Researcher: A loop tyrosine, met by two binder helices, stands out at this site on the transposase-associated domain-containing protein of Heracleum sosnowskyi.

The target is: MTSDRSWVGRYRYDESKYLTEEYKNGVDSFLKFAIDRLKDEDEGLIRCPCQKCGNEYYKDPSDVRLNLYLHGIMQWYTRWDLHGEKEPRFETGTSSGNLGYNDDNI

The starting minibinder is: QSEFIAELLREYLPPLANIFAELFKKNGLPEDLLISIFSNIEEYTPEEITEAFESFLKENPDIPEDQKEEFMDILYVLKTLIRDYRKQ

Backbone model:
């Protein structure tokens, strides 16, 4: 079951061209999600899902926030696979036993 | 919430000012104006800041359209941050 991410597809400014509270809260939610799932080998860097970076470049979370404000999040990036979100449960039966995603250290 | 907005301004205002400065350098404009505005940014309303830069863009039609669009997104983000900081 995925979190509500409908804010991702919405225009980020209001009629007076301020960032909406919904968008700012959504960016906060994304950053918390990604930071909570950082591993030591990531060295504090996460992929930037802004429309210019397209999840291709790793940046620290402050730079990602600025890019998300300046350029907007990719409008269809509603399941955050590249930031550690796992697929909803179960598709194919028992594929490999797993997995290890909640394995040792997590 | 107000602590969060103050942190945003401390963390992001200098990078935003640097982005503005680079865009002005590319278009041959005096950096002194930008430094003066950002040094006194608390004395301006978000609308005053936006209107000044919109007038600047109107007076400088040689600026490429993609750079104008980048300017406007920077201004919209900046005015949001200033408004939010002042609500504290």

How do they meet?

Modeller: Binder helices 3 and 4 meet that tyrosine, Y18, while helices 1 and 4 cover target L66 and L70. All structures and outcomes here are computed, not measured. Each variant changes the template, the best binder so far.

Researcher: Is K79Y+T80L+R83D a gain-of-binding variant?

Modeller: No, predicted binding drops sharply, and no reliable pose emerges. Template K79 and T80 hydrogen-bond to the target backbone at S16 and L19, while R83 lies against target Y18. Disturbing these together may release the loop.

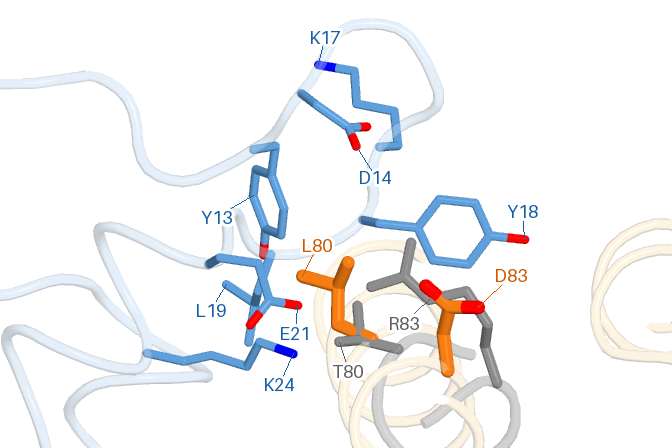
R83D and T80L are overlaid on the template pose near target Y18, L19 and K24, with old side chains gray, new ones orange and target residues blue. These views use one predicted model apiece and draw its polar contacts as dashes; the text goes by what most predictions agree on, which may be fewer bonds.

Researcher: Evaluate Y12K+P15I+L16Y: better, worse or equivalent?

Modeller: Equivalent, as modelled, so the template stays. Binder positions 12 and 15 stop touching target L66, but K12 gains a salt bridge to target D63, which may compensate.

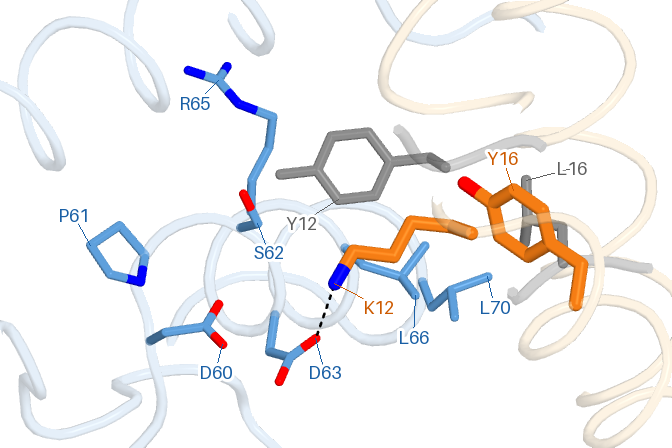
Y12K and L16Y appear with target D63, R65 and L66.

Researcher: Which way does binding move with P46Y+D73L+Y76E?

Modeller: Steeply downward in the prediction, with no dependable pose. Template P46 touches target Y18, D73 bonds with target R12 and Y13, and Y76 rests against target Y13 and K17. Any of these changes could be responsible.

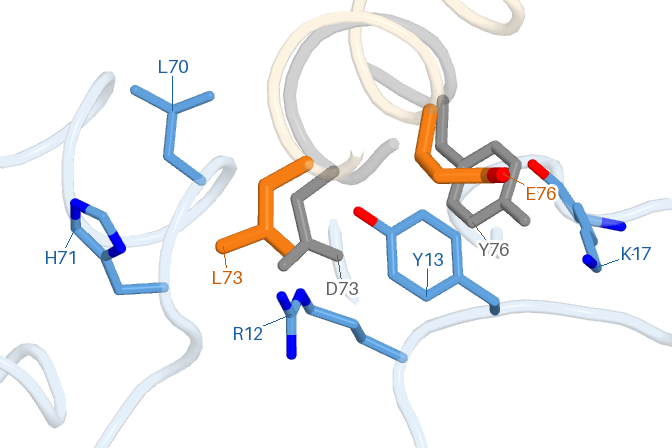
D73L and Y76E appear with target R12, Y13 and K17.

Researcher: Does Y12L+P15I+D84Y gain binding?

Modeller: No, a large loss is predicted. Binder position 12 leaves target R65, position 84 loses its salt bridge to target K24, and the pose shifts.

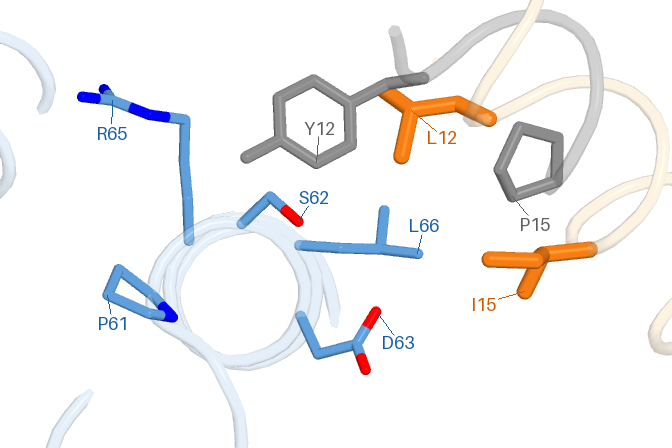
Y12L and P15I appear with target R65 and L66.

Researcher: How does Y12L+V77M compare?

Modeller: A worse predicted binder. M77 reaches target L66, but L12 only grazes it, and binder L16 leaves target L70.

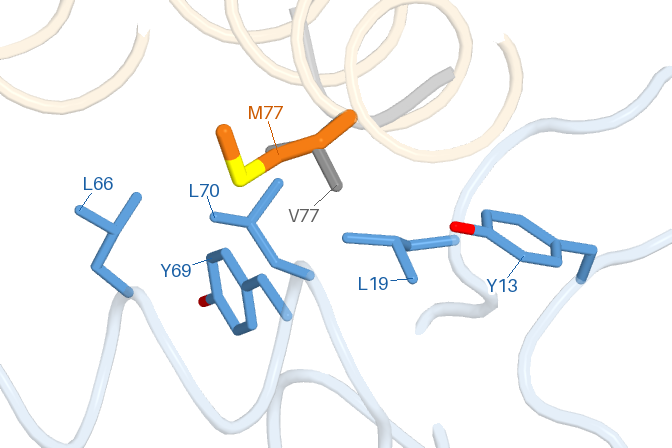
V77M appears with target L66, Y69 and L70.

Researcher: Which direction for L8V+L16F+R83Y?

Modeller: No clear shift is predicted. F16 still covers target L66 and L70, Y83 still meets target Y18, and position 8 has no lasting contact either way.

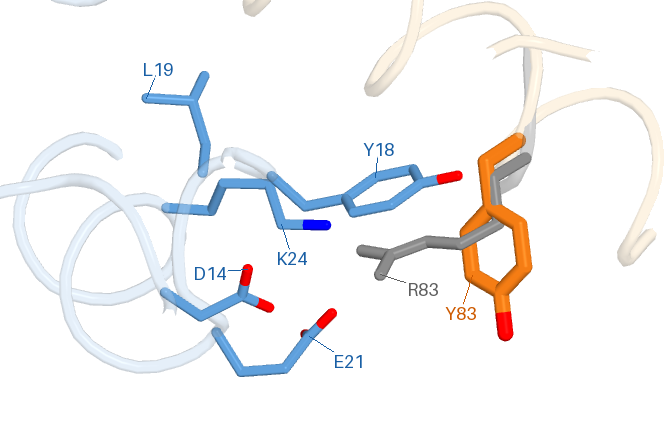
R83Y appears with target Y18 and K24.

Researcher: Should E47D+T80I count as a gain?

Modeller: No, computed binding falls heavily, leaving the pose uncertain. Isoleucine lacks threonine's hydroxyl for bonding to the target L19 backbone, and the shorter aspartate may miss target Y18.

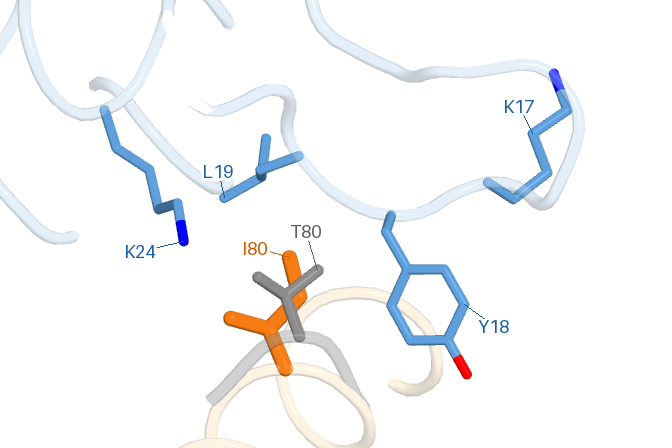
T80I is overlaid on the template pose near target L19 and K24.

Researcher: Is Y12W+L16F+D73E better, worse or equivalent?

Modeller: Equivalent in the prediction. Both new rings lack steady contacts, and position 73 loses its bonds to target R12 and Y13, so the contacts don't explain the tolerance.

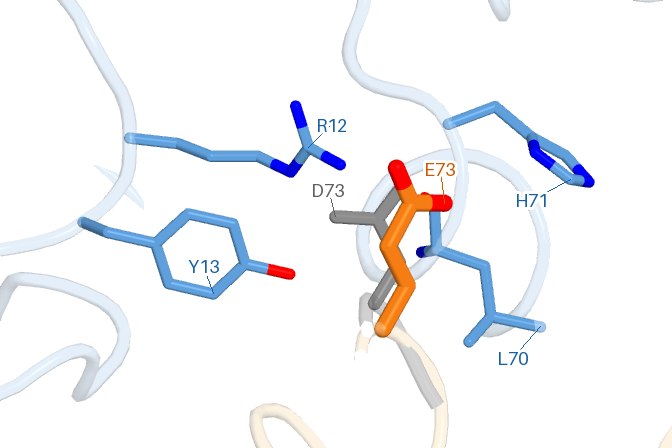
D73E appears with target R12, Y13 and L70.

Researcher: Where does F4Y+I74H take binding?

Modeller: Upward: predicted binding improves, and this becomes the template. Y4 reaches target R65, where phenylalanine has no stable contact. H74 stays against target L70, which binder Y12 now touches in place of L16. The added reach may help, though neither change is isolated.

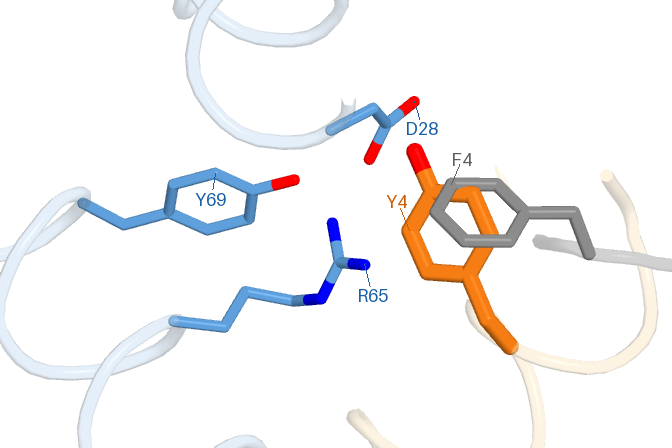
F4Y appears with target D28, R65 and Y69.

Researcher: Is Y4W+T80Y a gain?

Modeller: No, it is expected to bind far worse. W4 loses target R65, and Y80 touches target L19 without the backbone hydrogen bond. The larger rings may fit poorly.

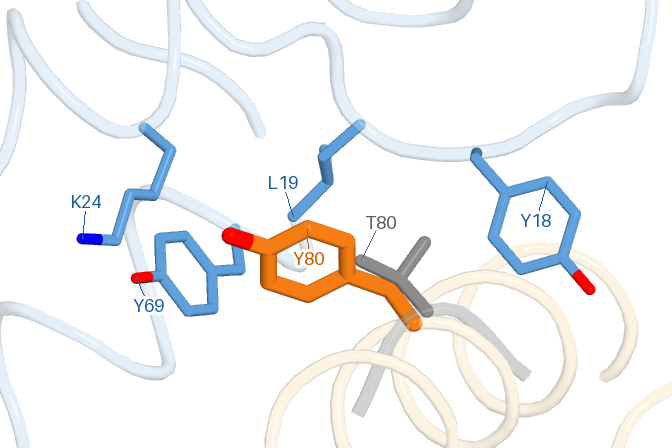
T80Y appears with target Y18, L19 and K24.

Researcher: How does H74L+V77L+T80R rate?

Modeller: A far worse predicted binder, without a trustworthy pose. Template H74 and V77 sit against target L70, and T80 bonds to target L19. A long arginine probably cannot reproduce that bond, though the leucines may also contribute.

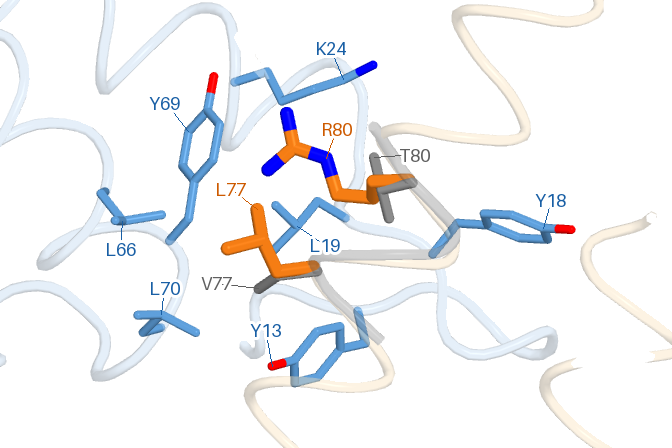
V77L and T80R are overlaid on the template pose near target L19, Y69 and L70.

Researcher: Which way for L8Q+Y12I+P46V?

Modeller: Downward, as computed. I12 trades target L70 for R65, which position 8 now only brushes. V46 settles against target Y18, but binder E47 loses its hydrogen bond there.

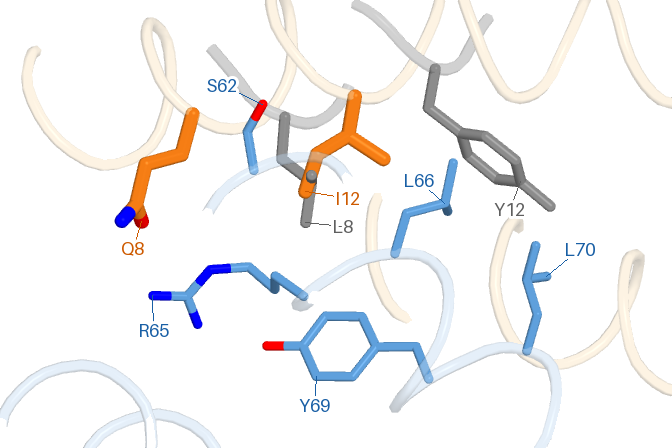
Y12I and L8Q appear with target R65, L66 and L70.

Researcher: Does L8V+Y76F gain binding?

Modeller: No, it loses predicted binding. The shorter V8 misses target R65, while F76 keeps target Y13 and K17. Either the lost reach or the missing hydroxyl could matter.

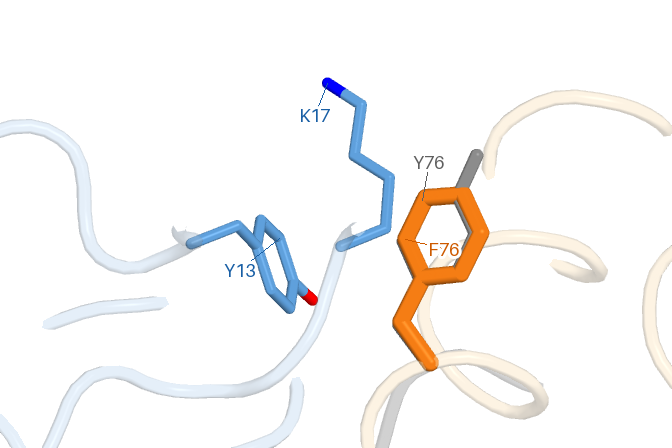
Y76F appears with target Y13 and K17.

Researcher: Evaluate Q1N+H74Y.

Modeller: A worse binder, as modelled. Y74 adds target H71, but binder Y12 loses target L70, perhaps through crowding. Position 1 stays off the interface.

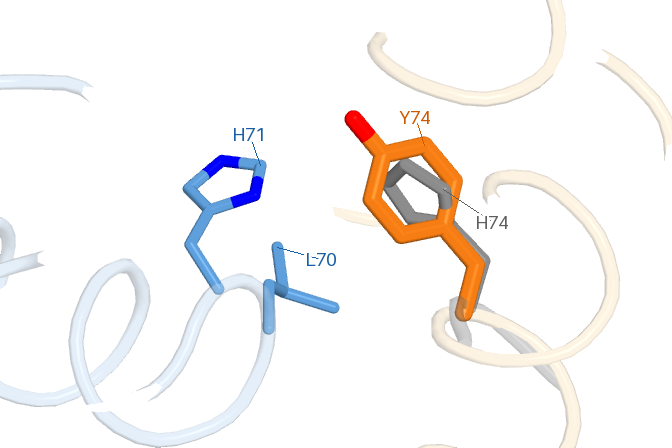
H74Y appears with target L70 and H71.

Researcher: What direction does Q1M+D73E give?

Modeller: Downward: predicted binding deteriorates. Position 1 remains unengaged, and E73 keeps the charge but loses the bonds to target R12 and Y13. Since an earlier variant tolerates D73E, any cost seems to depend on context.

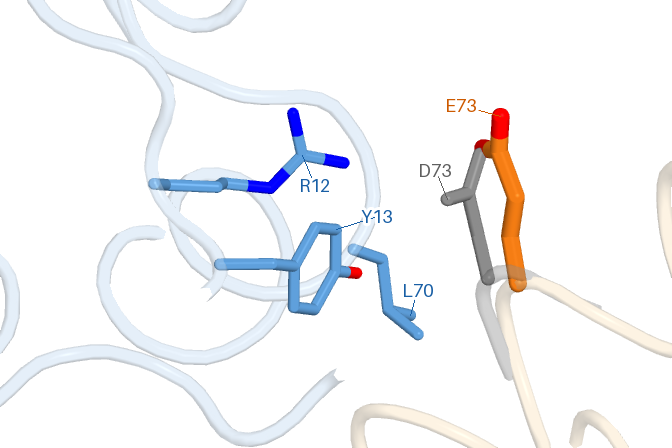
D73E appears with target R12, Y13 and L70.

Researcher: Is A6K+Y12L+I19S a gain-of-binding variant?

Modeller: Yes, it gains predicted binding and becomes the template. L12 keeps target L66 and exchanges L70 for R65 and Y69, while binder P15 and L16 close onto L66. S19 skims target L70, K6 makes no steady contact, and binder E47 and L81 lose contacts. Helix 1 may seat better, but Y12L also occurs in losing variants, so its surroundings probably matter.

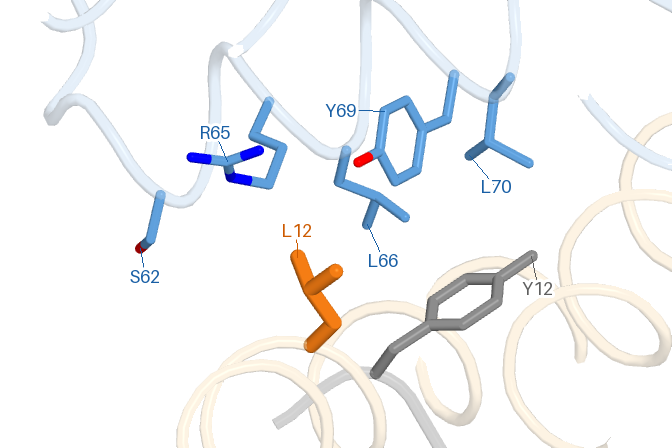
Y12L appears with target R65, L66 and Y69.

Researcher: Is L8E+D73Y+Y76D better, worse or equivalent?

Modeller: Much worse, by prediction. E8 hydrogen-bonds to target Y69 and D76 pairs with target K17, but Y73 abandons target R12 and Y13 for H71, and binder P15 leaves target L66. The new polar contacts apparently cannot repay the losses.

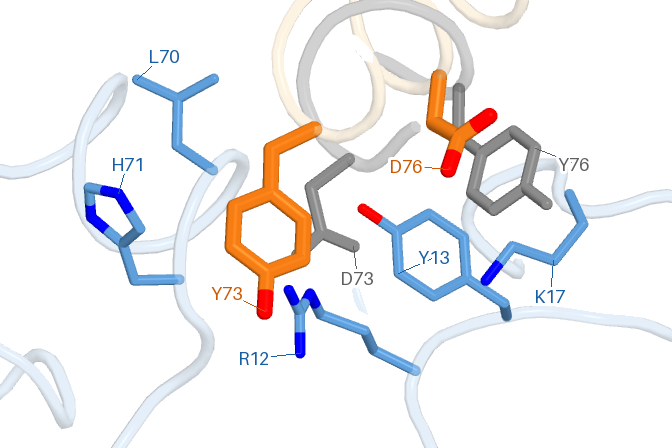
D73Y and Y76D appear with target R12, Y13, K17 and H71.

Researcher: Which way does D62Q+F71I+D73R move binding?

Modeller: Neither way in the prediction, so the template stays. Binder positions 62 and 71 lie off the interface. R73 loses the bonds to target R12 and Y13 and makes only glancing contacts, leaving the tolerance unexplained.

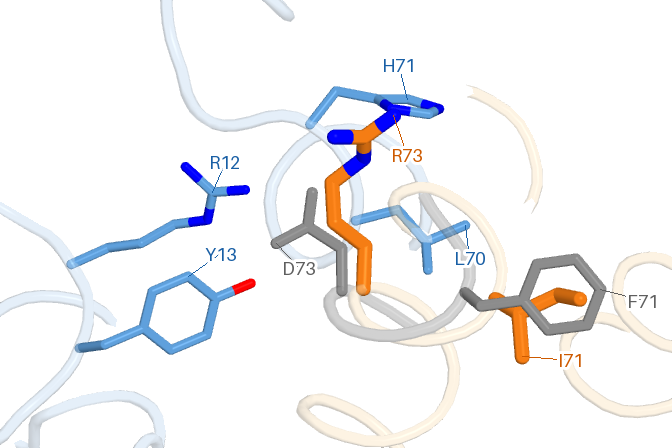
D73R and F71I appear with target R12, Y13, L70 and H71.

Researcher: Which design is best overall?

Modeller: The one carrying F4Y+A6K+Y12L+I19S+I74H, predicted to bind far better than the start, with a confidently modelled interface.

Its sequence is: QSEYIKELLRELLPPLANSFAELFKKNGLPEDLLISIFSNIEEYTPEEITEAFESFLKENPDIPEDQKEEFMDHLYVLKTLIRDYRKQ

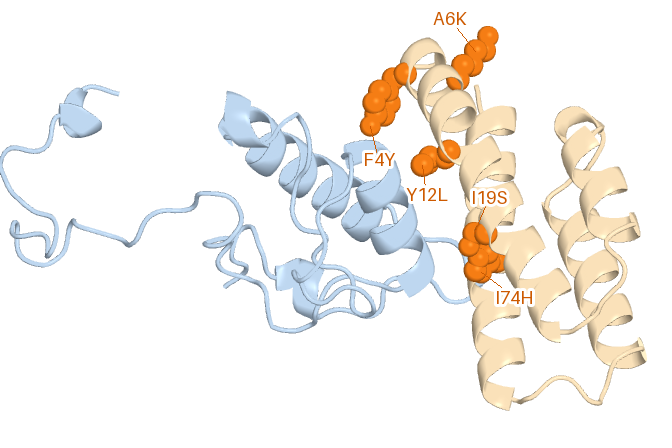
The final complex shows the target in pale blue, the binder in pale orange and the changed side chains as orange spheres.

Researcher: What does this target want from a binder?

Modeller: Along the target loop, the predictions favor backbone hydrogen bonds from binder K79 and T80, and a ring such as Y76 against target Y13 and K17. Nearby, acidic D84 pairs with target K24. Binder D73 suits target R12 and Y13, though it is sometimes replaceable.

On the target helix, they favor moderately sized nonpolar side chains: binder L8, L12, P15, L16 and V77 cover target R65, L66, Y69 and L70. Binder H74 also meets L70, and Y4 ends up hydrogen-bonded to target D28.

They disfavor bulkier replacements for binder T80 and acids at position 76. Every such variant fares far worse, although each carries other changes too.